Client: The target is a ribbon-helix-helix domain-containing protein from Afipia.

Target sequence: MVSSTKSLIIQRSIAVAGRKTSVSMEQPFWDALKEIAHAHNQSLARIVTRIKEDREDSNLSSEVRLFVFDYFFHKKHAREDNRIQKILLAT

Starting nanobody, numbered sequentially along the chain: EVQLVESGGGLVQAGESLRLSCAASGSNIRLRPAGWYRQPPGKQREGVAAISSLGVPEYAESVKGRFAISKANAKNTVYLQMNSLRPEDTAVYYCKVVRRGRDYWGQGTQVTVSS

Predicted structure:
């Protein structure tokens, strides 16, 4: 999601490999990244560092948003598949 | 752009083990969710095991305790260790990787478990 007028994008400085790195994302992506970090007992800085090291795109903020999207996209599809399967087996 | 090739399938007896491999190319699979699915004869494809972007596995109830998913990032490969195989595990097994909101699938590998 990108705004072409006033942006709802929140910029934060994250320590990546001992250097401050700027990441800009909409608040829901920050909230989701915090949820992922909590679920895996990892800091935001650790996760962003891993994403930066894996980055195939020069835009770190975009890579972080896509990481968040893929994480929840995969989990949602897995749960829905199991529900549908369980229903089919019960009939 | 991500290409997946499964291997390690075959014909085995009930109670035996197999290890499936899913070799990825065209992009690394670090920090990417991945999973194994299977399609039994005459049935719909079903989820078997998944591993999150950060390496946490989950399993279908029917395979818990018998199957183990893992990922070797240095080899760009996802594995499925299948122990204590049963005839009902017979299926074509597919690897999936999620990248940038898209699913990438392998062509599948046949696993046949005879009683």
């Amino acid at each position: 999601m990108v705004s072409s007028t006033k942006s709802l994008i929140i910029q934060r400085s994250i320590a990546v490999a001992g250097r401050k790195t700027s990441v800009s994302m909409e608040q829901p992506f920050w909230d989701a990244l915090k949820e992922i970090a909590h679920a895996h007992n990892q800091s935001l800085a650790r996760i962003v560092t891993r994403i930066k090291e894996d980055r195939e795109d020069s835009n770190l903020s975009s890579e972080v948003r896509l990481f968040v999207f893929d994480y929840f996209f995969h989990k949602k599809h897995a749960r829905e598949d199991n529900r549908i399967q369980k229903i089919l087996l019960a009939t | 752009e991500v290409q997946l090739v499964e291997s390690g399938g075959g014909l085995v007896q009930a109670g035996e083990s197999l290890r499936l491999s899913c070799a990825a190319s065209g992009s690394n699979i670090r920090l990417r969710p991945a999973g194994w699915y299977r399609q039994p004869p005459g049935k719909q494809r079903e989820g078997v095991a998944a591993i999150s972007s950060l390496g946490v596995p989950e399993y279908a109830e029917s395979v818990k305790g018998r199957f183990a998913i893992s990922k070797a990032n240095a080899k760009n490969t996802v594995y499925l260790q299948m122990n204590s195989l049963r005839p009902e595990d017979t299926a074509v097994y597919y690897c999936k990787v999620v990248r940038r909101g898209r699913d990438y699938w392998g062509q599948g590998t046949q696993v046949t478990v005879s009683s």

Consultant: Every structure and binding verdict here rests on computed predictions rather than measurements.

Client: The first round makes two mutations in the binder's CDR3 loop, Arg99Glu and Asp103Glu. Arg99 forms a salt bridge with target Glu56, while Asp103 only grazes target Phe73 and His77. Is predicted binding up, down or flat?

Consultant: Flat. Glu99 loses the bridge and just brushes target Asp70, while Glu103 rests against Phe73. Binder Ser27 loses its hydrogen bond to Glu56, and binder Arg32 and Arg100 come near the similarly charged target Arg55. The added packing may offset these costs. The starting design remains the template, the best design so far, on which the next mutations are made.

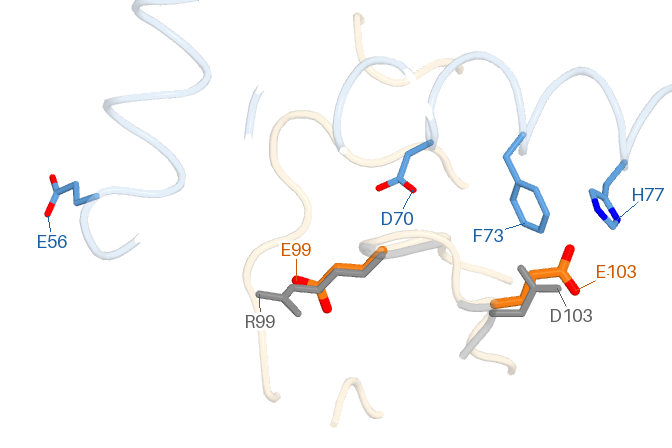
Arg99Glu and Asp103Glu, with old side chains in gray, new ones in orange, and target Glu56, Asp70, Phe73 and His77 in blue. In every panel, a dashed line is a polar contact in that particular model; the text follows the consensus of the predictions, so the two can differ.

Client: Next come Ser27Gly in CDR1 and Arg100Lys in CDR3. Ser27 hydrogen-bonds to target Glu56. Arg100 bridges to target Glu63, lies against Leu66 and bonds through its backbone to Asp70. What does the pair do to binding?

Consultant: Nothing notable; predicted binding holds steady, so neither is kept. Gly27 hardly reaches Glu56, but Lys100 preserves the arginine's contacts and adds a bridge to Glu56. Binder Arg32 gains bridges to target Glu63 and Asp70, and binder Lys96 to target Asp81. Extra surface salt bridges may add little because water competes for the charges.

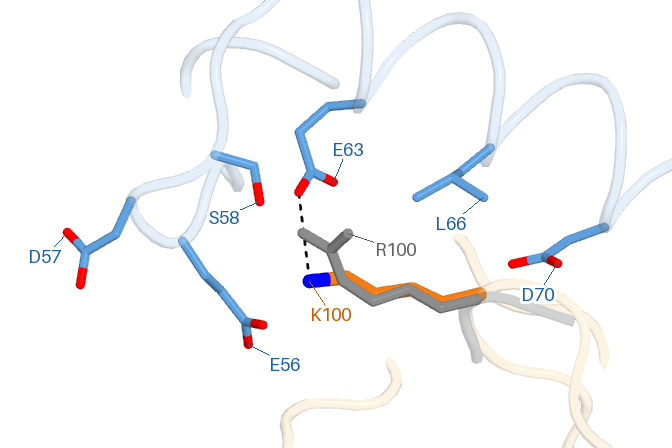
Arg100Lys with target Glu56, Glu63, Leu66 and Asp70.

Client: In CDR1, binder Arg30 lies against target Asp54 and forms a salt bridge with it. True or false: Arg30Ala would outperform the template.

Consultant: False, it is predicted to underperform. The variant has no reliable placement on the target, so its contacts cannot be read. Alanine lacks both the charge and the reach of arginine, which suggests that this particular pairing matters.

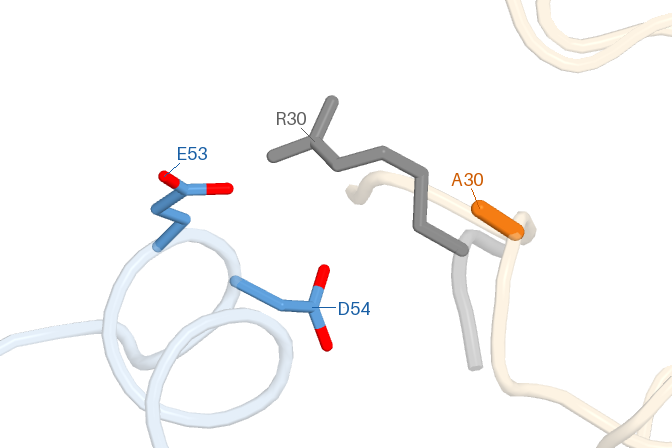
Arg30Ala beside target Glu53 and Asp54.

Client: Asn28, in the same binder loop, hydrogen-bonds to target Asp54 and Glu56. Evaluate Asn28Arg: better binder, worse binder or equivalent?

Consultant: A worse binder, by prediction, and how it would sit is uncertain. Arginine looks attractive beside acidic residues, but it may be too long to reproduce asparagine's close hydrogen bonds.

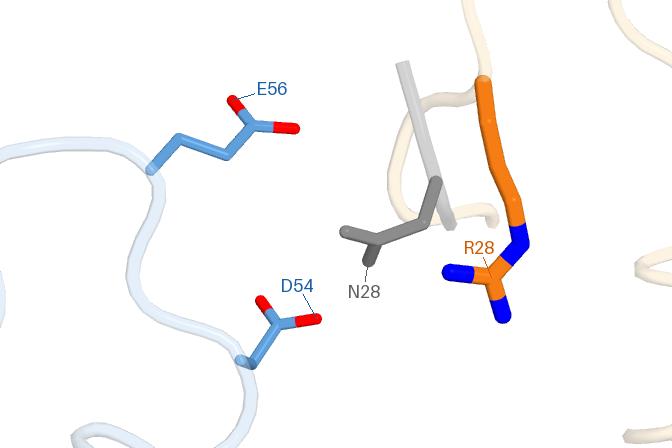
Asn28Arg laid onto the template's pose, with target Asp54 and Glu56.

Client: Binder Ala34, also in CDR1, only skims target His74. Would Ala34Met likely compromise the binder's hold?

Consultant: Unlikely; the modelled hold stays about the same. Met34 still only skims His74, although binder Leu31 gains contact with target Asp54. The extra hydrophobic length seems to find nothing to fill, and the template keeps alanine.

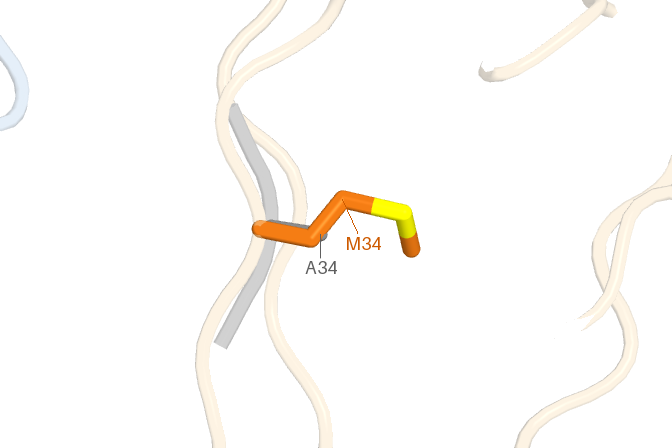
Ala34Met, with no target residue close enough to be drawn.

Client: Ala34Gln puts a polar side chain at that same spot on the edge of target His74. What's the predicted effect on binding?

Consultant: Neutral. Gln34 scarcely meets His74. Elsewhere, binder Asn28 adds a backbone hydrogen bond to target Glu56, binder Leu31 meets target Asp54, and binder Arg32 bridges to target Glu63, all without a clear benefit. Position 34 is probably too peripheral for either replacement to matter.

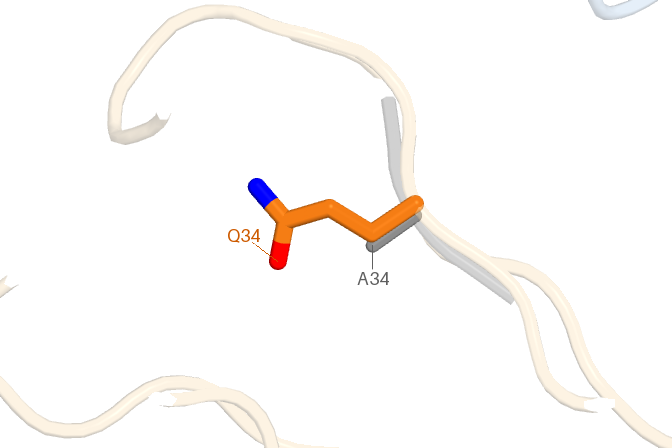
Ala34Gln, with no target residue within drawing distance.

Client: In CDR2, binder Ala50 sits against target His74. Does Ala50Tyr send binding up, down or leave it flat?

Consultant: Flat, in the predictions. Tyr50 reaches target Lys75 as well as His74, and binder Leu31 again meets target Asp54. There appears to be room for a ring but little reward for it, so the template is unchanged.

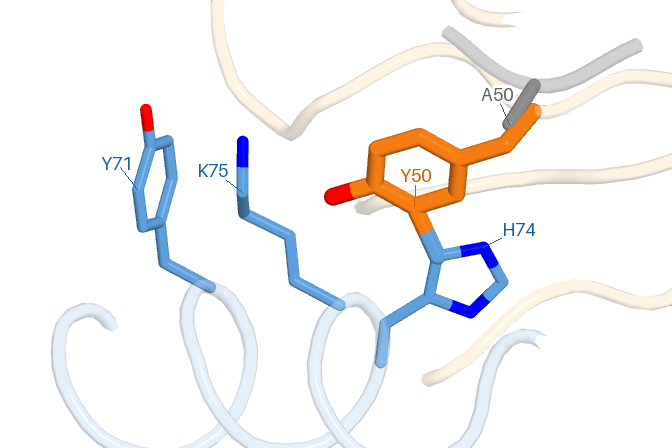
Ala50Tyr with target Tyr71, His74 and Lys75.

Client: Binder Leu31 in CDR1 nestles among target Arg50, Ile51 and Phe67. What does Leu31Glu do to binding?

Consultant: It greatly weakens predicted binding, and no trustworthy bound arrangement emerges. Glutamate could in principle pair with Arg50, but Ile51 and Phe67 are hydrophobic. Burying a charge against them probably costs much more than that pairing could return.

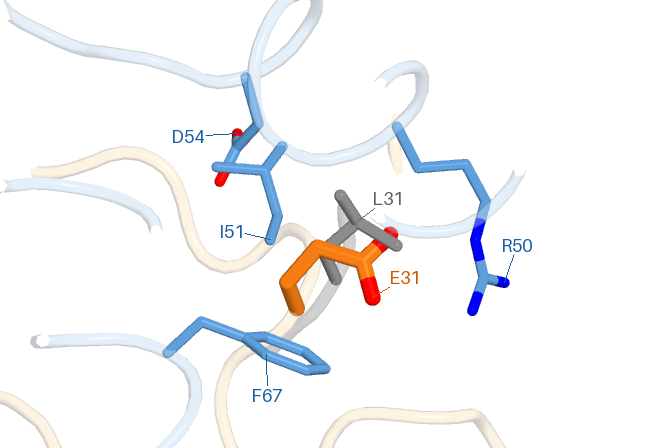
Leu31Glu among target Arg50, Ile51, Asp54 and Phe67.

Client: Further along CDR1, binder Pro33 rests on target Asp70 and His74. True or false: Pro33Arg would bind better than the template.

Consultant: False, it is expected to fall far short, with no dependable placement. Proline is compact and restricts the backbone, so arginine may both crowd the target helix and loosen the loop, despite the nearby negative charge.

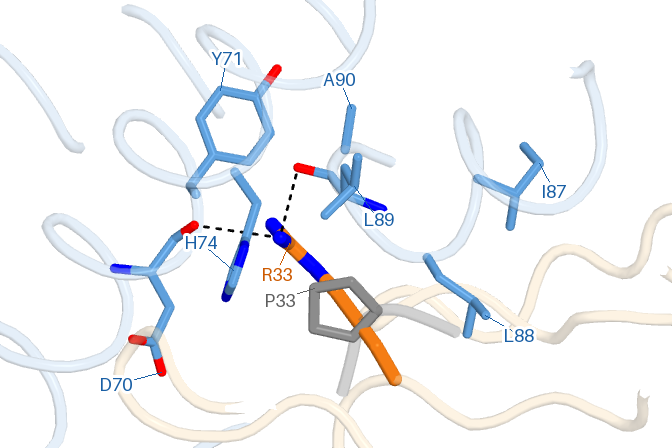
Pro33Arg with target Asp70, Tyr71, His74 and the stretch from Ile87 to Ala90.

Client: Binder Ser52 in CDR2 makes only glancing contact with target His40 and Tyr71. Is Ser52Asp a better binder, a worse one or equivalent?

Consultant: A far better binder, as predicted from the structures. Asp52 hydrogen-bonds to His40, presses against Tyr71 and forms a salt bridge with target Lys75. Binder Leu31 also meets target Asp54, but that happened in neutral rounds too. The likelier cause is the carboxylate, which engages partners that serine hardly reaches. This variant becomes the template.

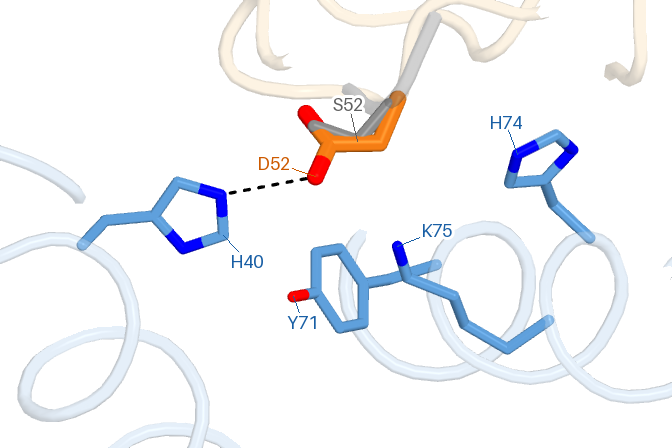
Ser52Asp with target His40, Tyr71, His74 and Lys75.

Client: In this template, binder Arg32 in CDR1 forms a salt bridge with target Glu56. What's the predicted effect of Arg32Asn on binding?

Consultant: Positive. Asn32 gives up the bridge and hydrogen-bonds to target Asp70. A short, neutral amide may fit against this helix at less cost than pinning down a long, flexible arginine. The template now carries Arg32Asn along with Ser52Asp.

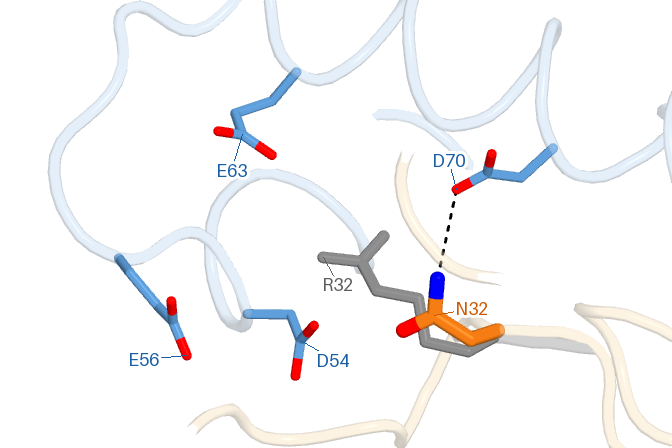
Arg32Asn with target Asp54, Glu56, Glu63 and Asp70.

Client: Back in CDR3, binder Asp103 just brushes target Phe73. Would Asp103Ile likely compromise the hold?

Consultant: Unlikely; the computed hold is much the same. Ile103 settles against Phe73 and binder Val56 gains contact with target His40, while binder Asn28 loses its bond to the backbone of target Asp54. As with Glu103 earlier, reaching Phe73 from here brings no evident advantage, so Asp103 stays.

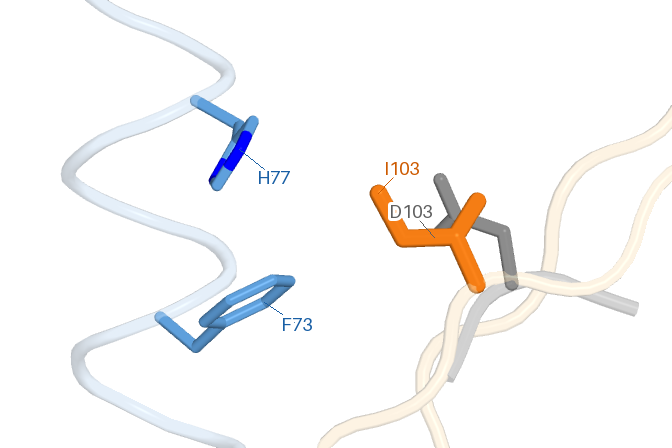
Asp103Ile beside target Phe73 and His77.

Client: Asn32Glu replaces the CDR1 asparagine that hydrogen-bonds to target Asp70. Up, down or flat?

Consultant: Down, by a large predicted margin, and the binder's position becomes uncertain. Glutamate cannot donate the amide's hydrogen bond and would put a negative charge next to Asp70, so repulsion is the likely problem.

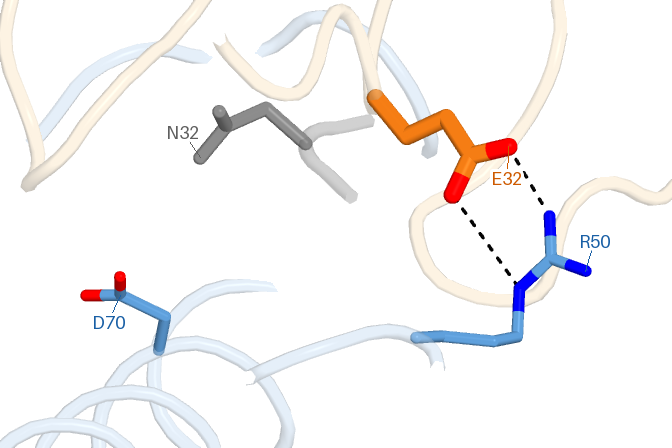
Asn32Glu with target Arg50 and Asp70.

Client: In the current template, binder Asp52 in CDR2 hydrogen-bonds to target His40 and leans on Tyr71. What does Asp52Gly do to binding?

Consultant: It sharply weakens modelled binding. Gly52 loses both contacts and merely grazes target His74, while binder Val98 loses its packing against target Asp70. Since serine and glycine both fare much worse than aspartate, that side chain probably acts as an anchor.

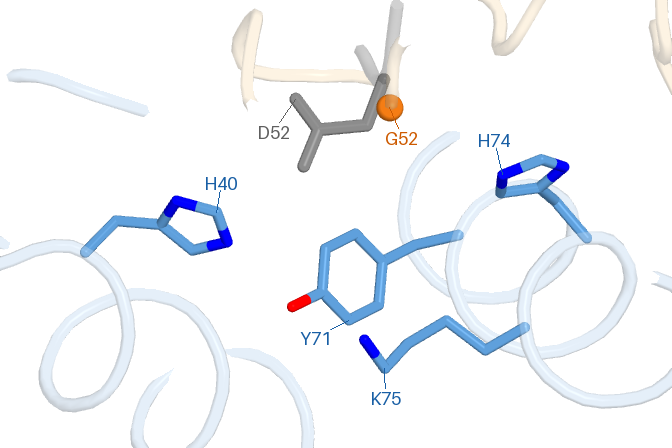
Asp52Gly with target His40, Tyr71, His74 and Lys75.

Client: Its neighbor, binder Ser53, lies against target Phe67. True or false: Ser53Glu would outperform the template.

Consultant: False, the predictions put it far behind and give no convincing bound arrangement. A longer, charged side chain probably fits poorly against the aromatic ring, and target Asp70 nearby may repel it.

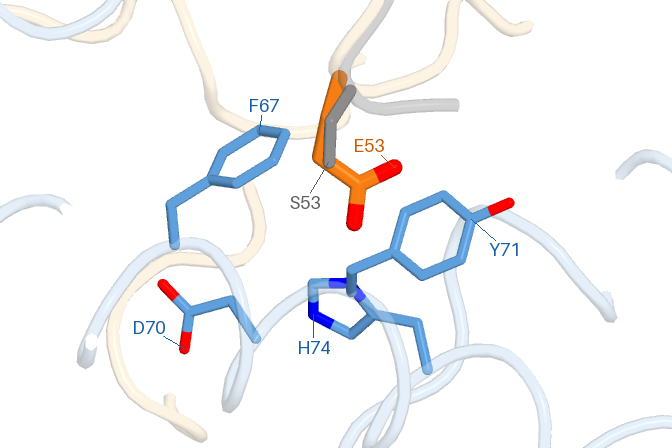
Ser53Glu with target Phe67, Asp70, Tyr71 and His74.

Client: This round combines Arg100Ile and Gly101Arg in CDR3. Arg100 pairs with target Glu63 and contacts Leu66, and both binder residues hydrogen-bond through their backbones to target Asp70. Better binder, worse binder or equivalent?

Consultant: A far worse binder is predicted, with a placement too doubtful to interpret. Isoleucine cannot make the salt bridge, and replacing glycine may distort the backbone that holds Asp70. Either mutation, or both, could be responsible.

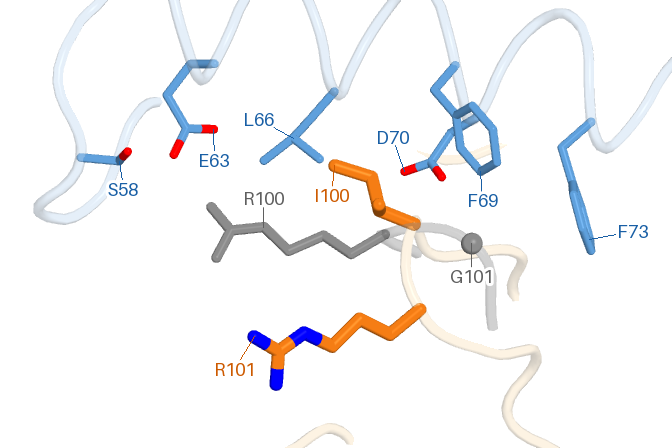
Arg100Ile and Gly101Arg laid onto the template's pose, with target Glu63, Leu66, Phe69, Asp70 and Phe73.

Client: Now Asn28Ser in CDR1 comes with Val98Ile in CDR3. Asn28 hydrogen-bonds to target Asp54 and Glu56, and Val98 rests on target Asp70 and Phe73. Would the pair likely compromise the hold?

Consultant: Unlikely; the hold is expected to tighten. Ser28 keeps a hydrogen bond to Asp54, and Ile98 extends the packing to target His74. Binder Val56 gains contact with target His40, while binder Arg99 loses its bridge to Glu56. Isoleucine may cover the helix more fully, or serine may suit the loop better, but neither is tested alone. Both join the template.

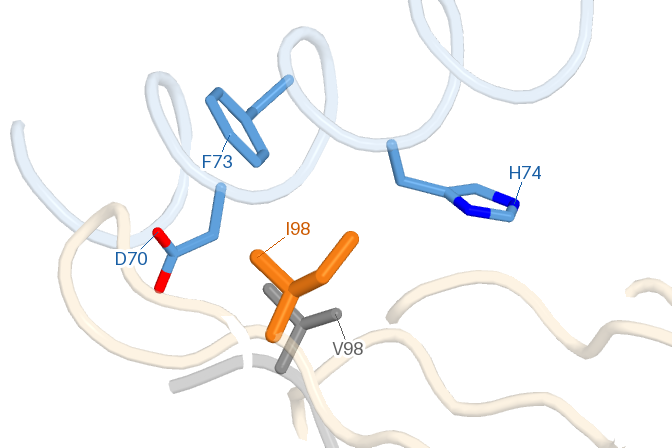
Val98Ile with target Asp70, Phe73 and His74.

Client: Ser53Thr and Tyr59Arg both fall in CDR2. Ser53 contacts target Phe67, whereas Tyr59 has no consistent partner on the target. What's their predicted effect on binding?

Consultant: Negative, and strongly so. Thr53 touches target Tyr71 as well as Phe67, but binder Asp52 loses its own contact with Tyr71. Arg59 finds no steady partner either. Threonine's extra methyl group may displace the aspartate, though an indirect effect of Arg59 cannot be excluded.

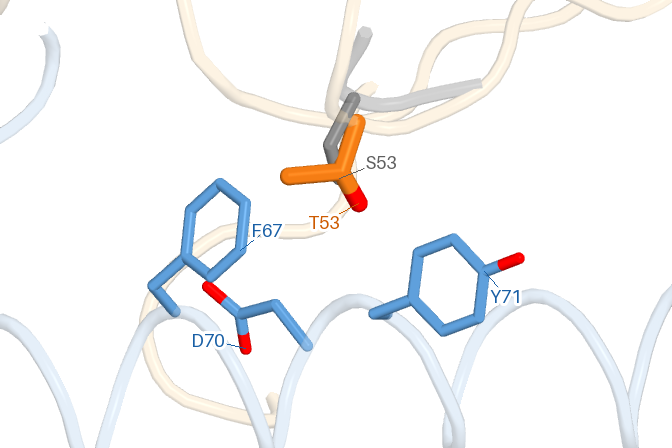
Ser53Thr with target Phe67, Asp70 and Tyr71.

Client: Binder Leu54 in CDR2 tucks against target His40, Ile47 and Phe67. With Leu54Asn, is binding up, down or flat?

Consultant: Down steeply, in the predictions. Asn54 retains only His40, and binder Asp52 loses both its hydrogen bond to His40 and its contact with target Tyr71. Asparagine is near leucine in size but polar, so it probably suits this hydrophobic patch poorly and lets the neighboring contacts slip.

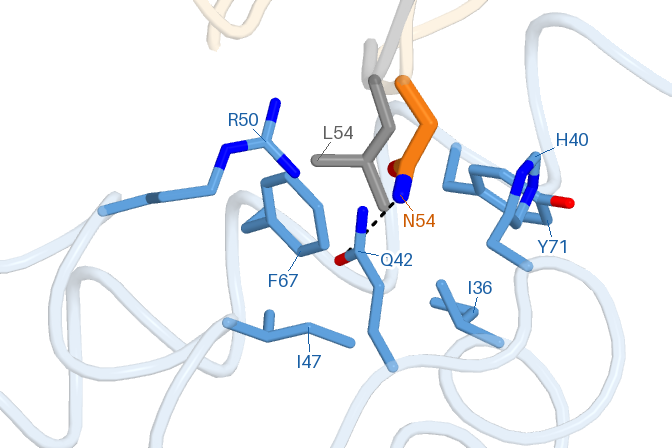
Leu54Asn with target residues including His40, Ile47, Phe67 and Tyr71.

Client: Which design comes out best overall?

Consultant: The one carrying Asn28Ser, Arg32Asn, Ser52Asp and Val98Ile. It is predicted to bind far better than the starting nanobody, and its interface is modelled with confidence.

Final sequence: EVQLVESGGGLVQAGESLRLSCAASGSSIRLNPAGWYRQPPGKQREGVAAIDSLGVPEYAESVKGRFAISKANAKNTVYLQMNSLRPEDTAVYYCKVIRRGRDYWGQGTQVTVSS

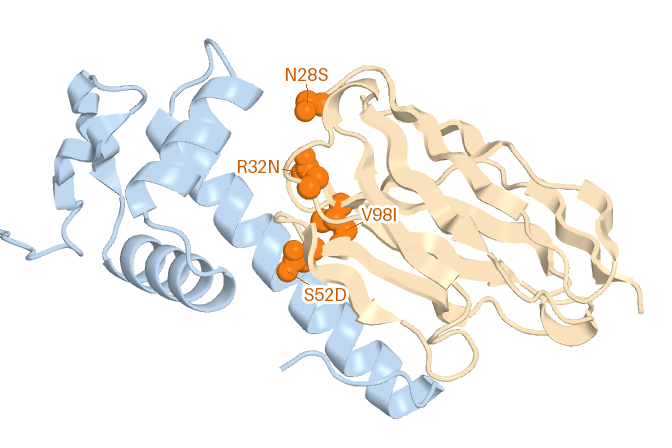
The whole final complex, with the target in pale blue, the binder in pale orange and the side chains that differ from the start as orange spheres.

Client: So what does this target want from a binder?

Consultant: The predictions favor a hydrophobic center flanked by well-placed polar groups. Binder Leu31 and Leu54 cover the patch formed by target Ile47, Ile51 and Phe67, with a small serine beside them at binder position 53. Binder Pro33 and Ile98 supply compact, nonpolar packing along the target helix bearing Asp70, Phe73 and His74.

Around that center, they favor aspartate at binder position 52, facing target His40, Tyr71 and Lys75, and a neutral amide at 32, facing target Arg55 and Asp70. Target Asp54 is best served by the binder's Arg30 and a short polar residue at 28. In CDR3, arginine or apparently lysine at 100 pairs with target Glu63, while the backbone there and at Gly101 holds target Asp70.

They disfavor glutamate at binder positions 31, 32 and 53, asparagine at 54, arginine at 28 or 33, and trimming the side chains at 30 or 52. The larger residues tried at 34, 50 and 103 bring no predicted gain, even where they add contact with the target.